Side-chain replacements in a minibinder designed against a Bacillota aldo/keto reductase

The target was an aldo/keto reductase from Bacillota, possibly a single domain of it: MIGSAIGFGTWQIPDGETAVSAVLTALENGYRHIDTAAAYDNEASVGKAIKKSEIPREDLFITSKVWNTERGYNKTKTAFEKTLAELQLDYLDLYLIHWPANAKQFSNWKELNQNTWRALEELYKAGKIKAIGVSNFLSHHLKPLMENCEIKPMVNQICF

The starting design was a 64-residue minibinder: MERYRVYDSDGDRDLTAEELEEFRRENSGAPKYYILPGSPIKERLVAGARQARRGMIVVERLPQ

Backbone model:
Amino acid sequence: MIGSAIGFGTWQIPDGETAVSAVLTALENGYRHIDTAAAYDNEASVGKAIKKSEIPREDLFITSKVWNTERGYNKTKTAFEKTLAELQLDYLDLYLIHWPANAKQFSNWKELNQNTWRALEELYKAGKIKAIGVSNFLSHHLKPLMENCEIKPMVNQICF
Amino acid sequence: MERYRVYDSDGDRDLTAEELEEFRRENSGAPKYYILPGSPIKERLVAGARQARRGMIVVERLPQ
């Protein structure tokens, strides 16, 4: 149950006809913002629902997120292209780093976040993402990122 | 004292930090888009939050 009471998120919706039906029903009820992520494992179904809806692309706001296993410049670019392909879209409205790399897991966590961000900056400049941001970043993650970026993260998405 | 503006389909509200914490508890599980300083898409996000039927919550820290 992902933000289902307030927004339409796709977390924990099983991929396949269940996810297609749930997303399509939300769109039919007037939702225009779909919040998904690679980690939810249902982007292909989200894409199918968007196509079936026949809602003009410009009327939709589609958010996705790069998962923790795909940090770094090259992996993030590859993950983004997979997300676009599964969603069957030419661009995203918003793309987020799902979680910061942190010092408990990585001694080079600042560089990992910076290199992931560099991939997002490139995709933004190329027009493939209309806005770029982060999710679940605390102040100590944000400060070094913002000091070392060309394009500042535009939002920080926090669910709780 | 930090103050915040919340934008959603119920309208704009200015909250203290304590009120924002209570708002977060009452809306647990709803993604909140915290606008970072200098964001070029603030107007677009705020417009979406005001017009969304549900679930788009935007938060902005107000200057002192």

The site centred on the target's final stretch, M154 to F160. The binder's third strand lay alongside it, with binder K32, Y34 and L36 making backbone hydrogen bonds to target I158, N156 and M154, respectively. At one end, R24 in the binder's first helix rested on target F160. The binder's second helix covered target F61 and A131, and its R44 formed a salt bridge with target D93.

All structures and binding effects described here were computed, and none was measured. Each mutant was built on, and compared with, the best design so far, called the reference. Replacements always refer to binder positions.

(1) The mutant carrying K32E and G55L was predicted to diminish binding. In the reference, binder K32 had hydrogen-bonded to the backbone of target I158 and C159, while binder G55 only grazed target I6 and G7. The mutant could not be placed reliably on the target, so neither the charge reversal nor the added bulk could be singled out. Both were discarded.

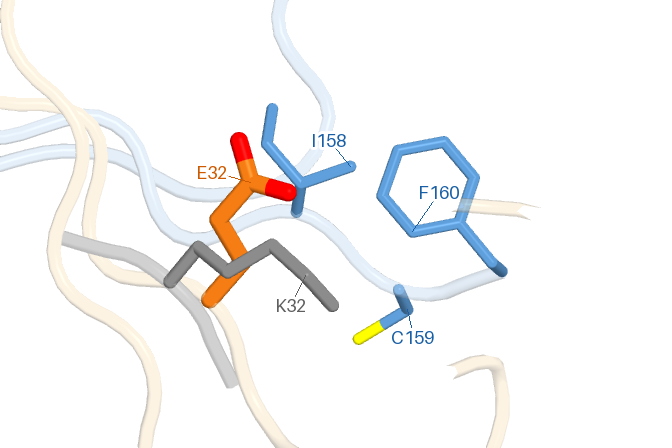
K32E is shown beside target I158, C159 and F160, with the old side chain in gray, the new one in orange and target residues in blue. Only one of the repeated predictions is pictured each time, with dashes for its possible hydrogen bonds; some don't hold up in repeat predictions, and the text doesn't count them.

(2) Combining K32R with I41V was predicted to diminish binding as well. Arginine preserved the positive charge at binder position 32, and valine shortened the second-helix side chain that had lain against target A131. Again no trustworthy pose emerged, leaving no new contacts to interpret, and the starting design remained the reference.

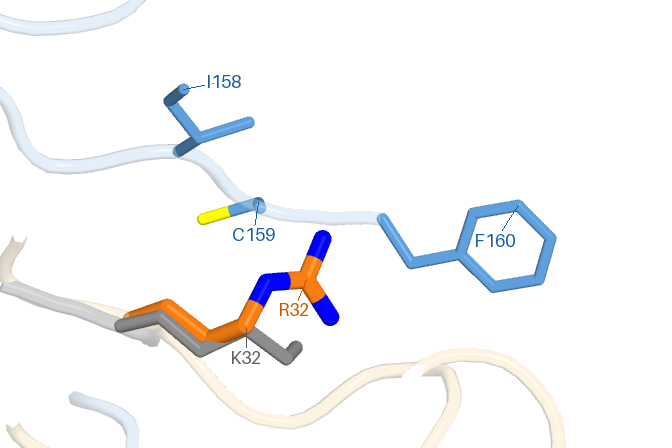
K32R is shown with target I158, C159 and F160.

(3) On its own, I41V was predicted to leave binding essentially unchanged. The valine still met target A131 and also reached M154, while binder Y33 gained contact with target V155. The replacement was not adopted, but its neutrality suggested that arginine at position 32 had been the liability in the preceding mutant.

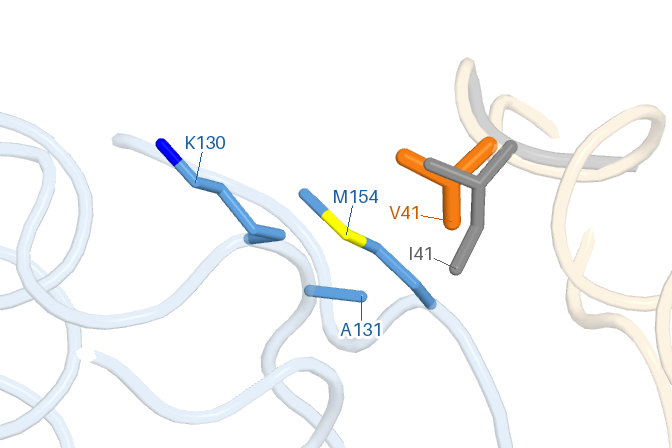
I41V is shown with target K130, A131 and M154.

(4) G29L together with Y33T made little difference to predicted binding. The binder's tyrosine had lain against target H33, L94 and Q157 and hydrogen-bonded to D35 and Q157. Threonine kept a bond to Q157 and leaned on V155 instead. Binder L29 found no lasting partner, the pose shifted, and binder R24 ceased to pack against target F160. The aromatic ring thus seemed dispensable in this pairing, although neither replacement was kept.

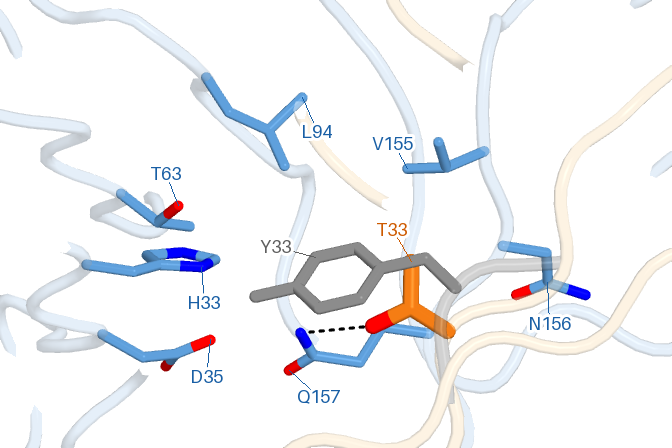
Y33T is shown among target residues including H33, D35, L94, V155 and Q157.

(5) K32A paired with I41V was predicted to boost binding. Alanine gave up the hydrogen bond to target C159, retained the backbone pairing with I158 and settled against F160. Binder F23 and Y34 also came to rest on F160, and binder A30 paired with its backbone, whereas binder V41 only brushed the target. Because I41V alone had been neutral, the gain probably came from alanine. A small, uncharged residue may have let the binder close around the phenyl ring in a way that lysine, glutamate and arginine did not. This mutant became the reference.

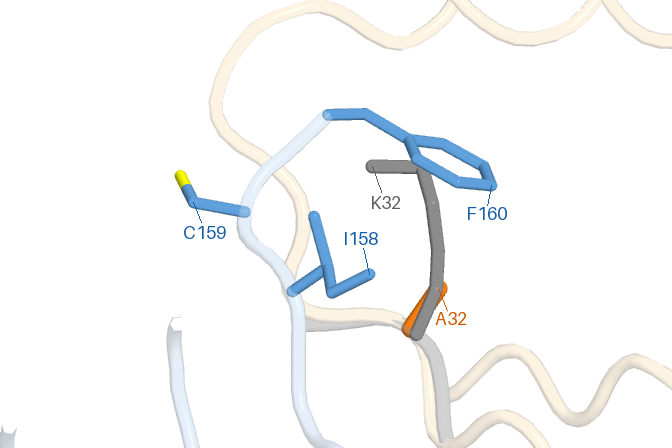
K32A is shown with target I158, C159 and F160.

(6) For A47E, no appreciable change in binding was predicted. Neither alanine nor glutamate at this second-helix position made sustained contact with the target, so the new charge presumably faced solvent. The reference was retained.

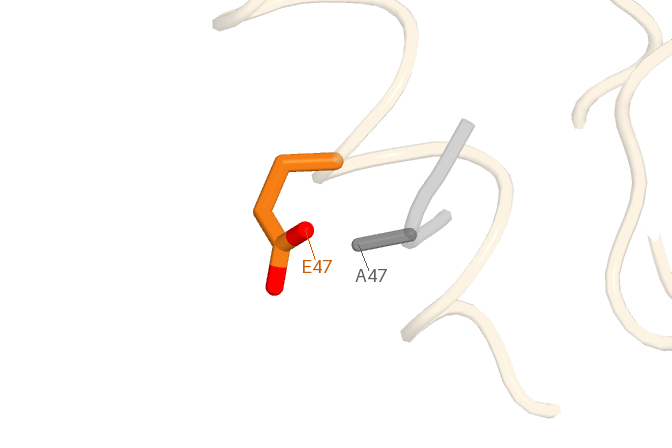
A47E is shown with no target residue near enough to be drawn.

(7) Predicted binding stayed about level with P40V and R54N. Valine, at the start of the binder's second helix, lay on target M154 much as proline had. In the following loop, binder R54 had made a backbone hydrogen bond with target G7, whereas asparagine bonded to the backbone of target R32 and H33. The exchange appeared to be an even one, and neither replacement was carried forward.

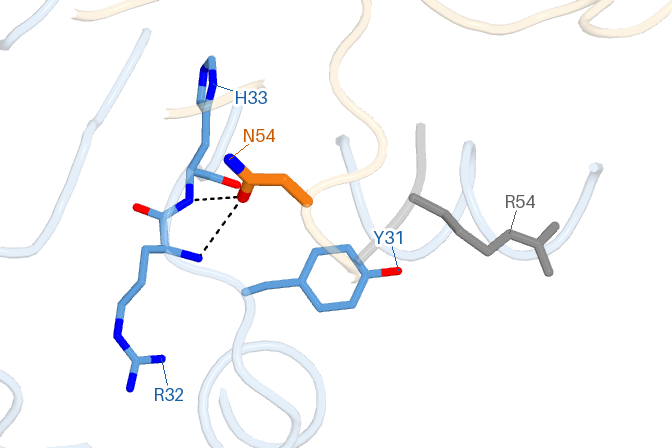
R54N is shown with target Y31, R32 and H33, the old binder being superposed on the new pose.

(8) The replacements R24L and I57V were together predicted to diminish binding. Leucine still touched target F160, but valine in the binder's fourth strand no longer reached that ring as isoleucine had. Binder F23 also lost F160, binder A30 lost its backbone bond to it, and binder Y34 came away from target I158. The cluster around the end of the target chain had apparently loosened, and the mutant was rejected.

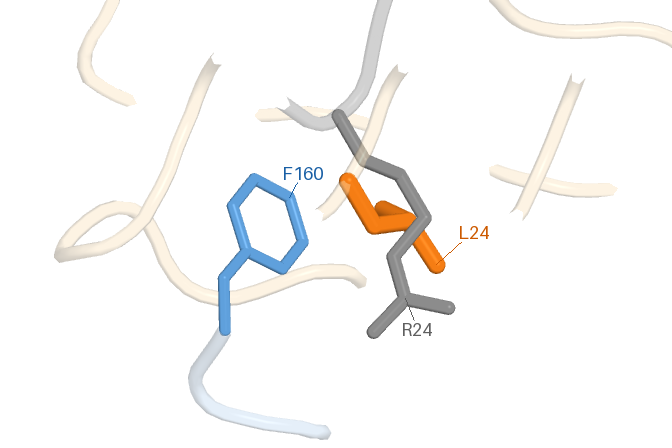
R24L is shown beside target F160.

(9) R24L alone was also predicted to diminish binding. Although leucine maintained contact with target F160, the pose moved, and binder F23 and A30 again lost their interactions with that residue. Binder P31 slid from target Q157 to D35. This replacement was therefore unfavourable even with binder I57 intact, and arginine was kept.

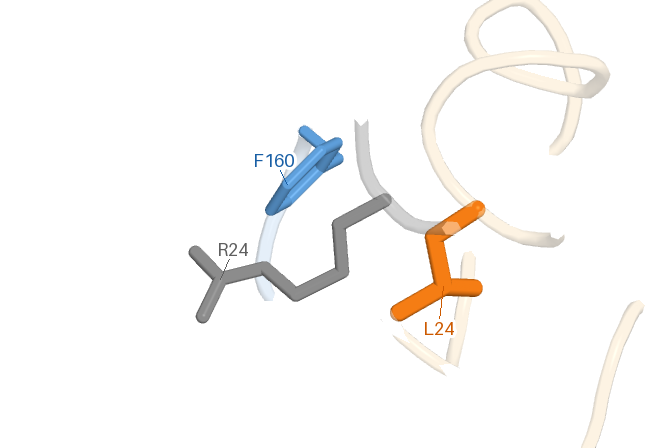
The single replacement R24L is shown with target F160.

(10) A boost in binding was predicted for Y7F with F23Y. Position 7, in the binder's first strand, stayed clear of the target with either residue, and tyrosine at position 23 lay on target F160 just as phenylalanine had. The contacts did not explain the gain, nor could it be assigned to one replacement. Both entered the new reference.

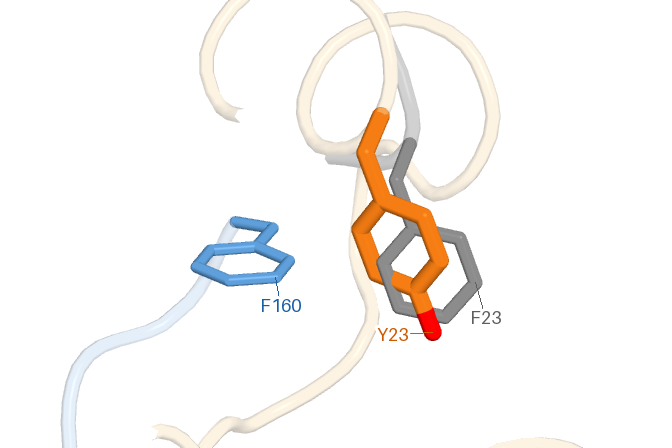
F23Y is shown against target F160.

(11) With R24K, binding was predicted to remain much the same. Lysine lay against target F160 as arginine had. Since leucine had fared worse, the position seemed to suit a long, flexible side chain with a positive tip. Such a tip might complement the terminal carboxylate of F160, although no salt bridge was seen. The reference kept arginine.

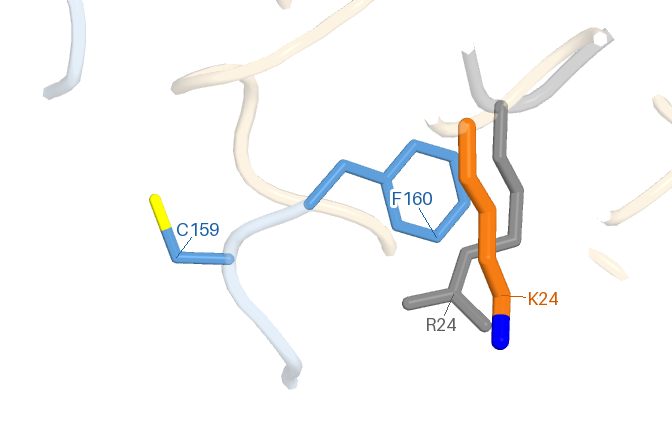
R24K is shown with target C159 and F160.

(12) S39A was predicted to diminish binding. Serine, at the head of the binder's second helix, had only skimmed target M154 in the reference. Alanine packed against it, and the pose shifted. Binder L36 gained target L142 and N156, and binder V41 gained M154, but binder V41 and R44 both left target F61, and R44 lost its hydrogen bond to the backbone of target L60. Serine often caps helices, and its hydroxyl may have helped hold this one over F61. It was retained.

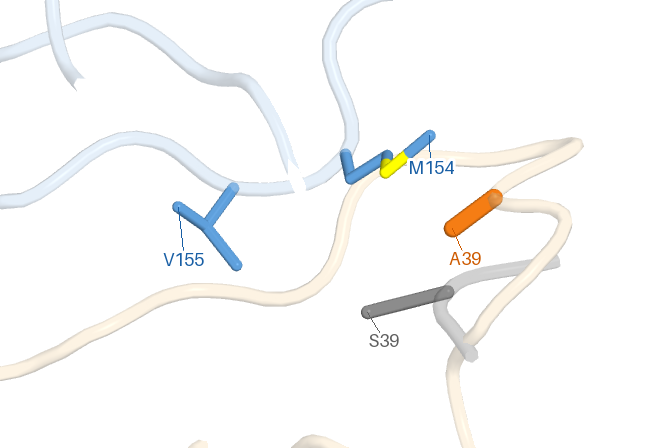
S39A is shown with target M154 and V155.

(13) S28M and G29Y in combination were predicted to diminish binding sharply. Both lay where the binder turned into its third strand. Before and after replacement, position 28 made only glancing contact with target F160, and position 29 with C159 and F160, so the contacts offered no explanation. Leucine had been tolerated at position 29 in mutant 4, which argued against a strict need for glycine. The pair was discarded.

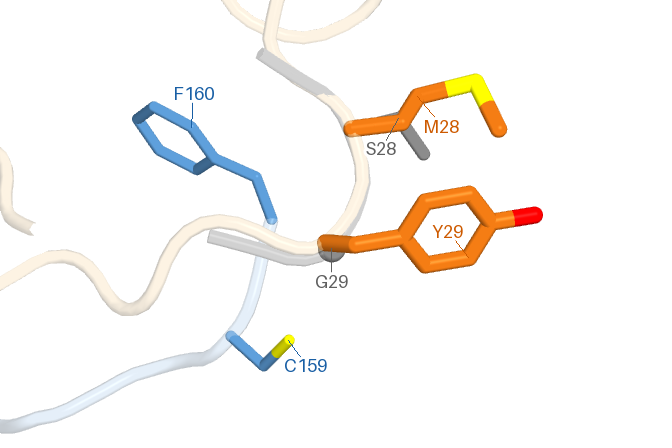
G29Y and S28M are shown near target C159 and F160.

(14) The mutant with R24F and L36V was predicted to diminish binding greatly. Valine preserved the packing and backbone bond that binder L36 had made with target M154, and phenylalanine still touched target F160. However, binder Y23, A30 and I57 all lost interactions with F160. The resemblance to R24L suggested trouble from a hydrophobic residue at position 24, although a contribution from L36V could not be excluded. Neither was kept.

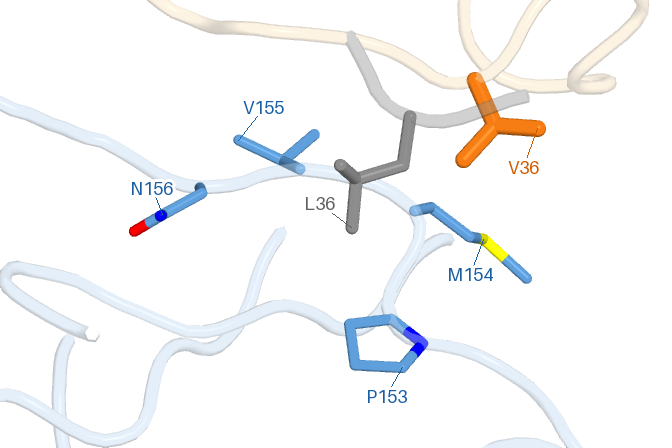
L36V is shown with target P153, M154, V155 and N156.

(15) Introducing P31R and P37E was predicted to boost binding. Binder P31 had rested on target I6, whereas arginine extended across target Q157 and formed a salt bridge with D35. Binder P37 had lacked a regular partner, whereas glutamate lay against target K152 and formed a salt bridge with it. Binder L36 also gained target N156. Each new charge thus met an opposite one, a plausible source of the gain, though their shares were not separated. This mutant became the reference.

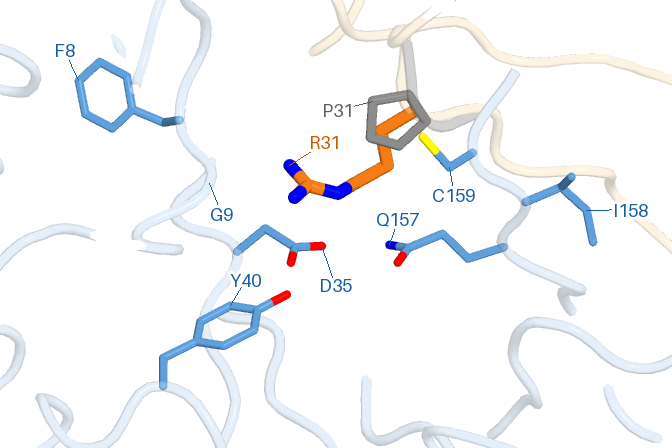
P31R is shown among target residues including D35, Y40 and Q157.

(16) Applied to this reference, R24L was once more predicted to diminish binding. Leucine itself stayed on target F160, but binder Y23 and I57 withdrew from it. The pattern supported the inference that residue 24 mattered through the arrangement of its neighbours around the ring, and arginine remained.

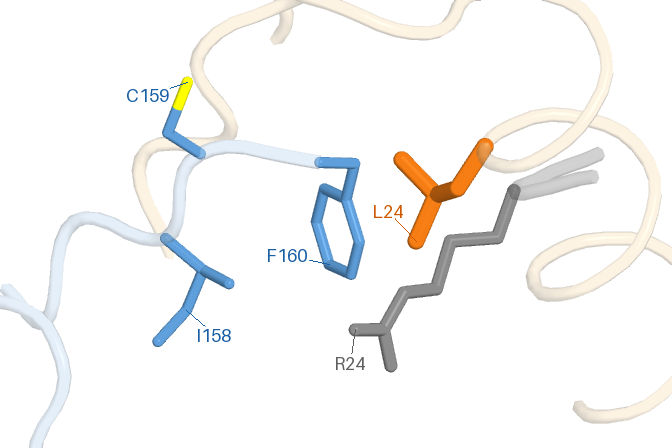
R24L is shown with target I158, C159 and F160.

(17) S28P was predicted to boost binding. Like serine, proline made only marginal contact with target F160, but nearby binder A30 now packed against that residue. Proline restricts the backbone and may have stiffened the loop in a shape that presented the third strand well. The replacement was adopted.

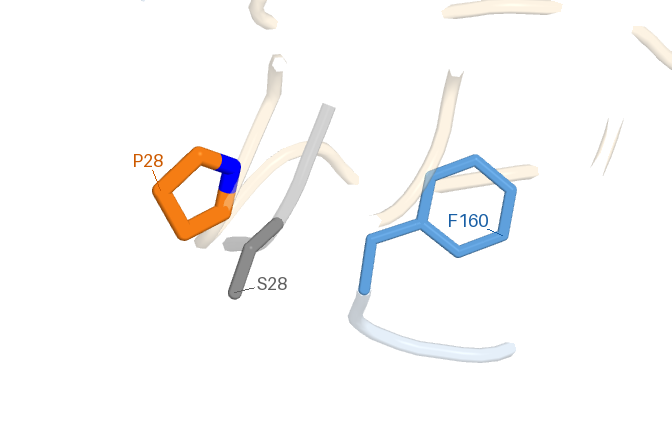
S28P is shown near target F160.

Mutant 17 was the best design overall and was predicted to bind far better than the starting design, with a confidently modelled interface. It carried Y7F, F23Y, S28P, P31R, K32A, P37E and I41V.

Its sequence was: MERYRVFDSDGDRDLTAEELEEYRRENPGARAYYILEGSPVKERLVAGARQARRGMIVVERLPQ

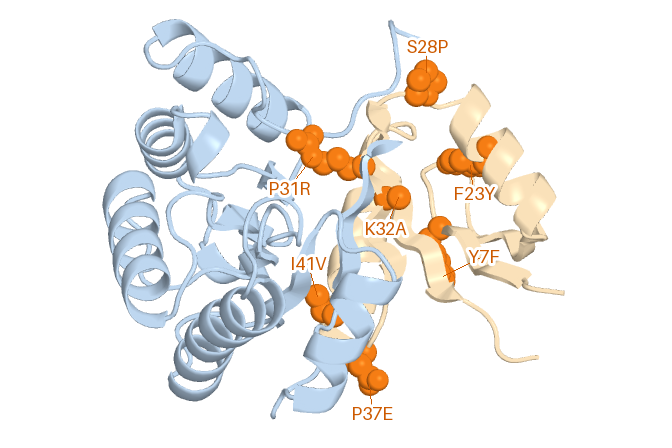
The final complex is shown with the target in pale blue, the binder in pale orange and the side chains that differ from the start as orange spheres.

Taken together, the predictions favoured a binder that paired its backbone with target M154, N156, I158 and F160 and enclosed the F160 ring. Binder Y23, R24, A30, A32, Y34 and I57 formed that enclosure. Position 32 was best served by a small, uncharged side chain, position 24 by arginine or lysine, and the approaching loop by proline at 28. Because F160 ended the modelled chain, this surface might differ in a longer protein.

Elsewhere the predictions favoured complementary charges, with binder R31 facing target D35 despite the nearby like charge of K65, and binder R44 facing target D93. Binder E37 lay against target K152, although their salt bridge was absent from the final model. Hydrophobic binder residues L36, V41 and L45 covered the target surface formed by P153 to V155, A131 and F61, apparently helped by serine at binder position 39. Binder Y33 spanned target H33, L94 and Q157 but appeared replaceable.

The choices to avoid, on these predictions, were long charged side chains at binder position 32, leucine and probably phenylalanine at 24, alanine at 39, and the combination of methionine at 28 with tyrosine at 29.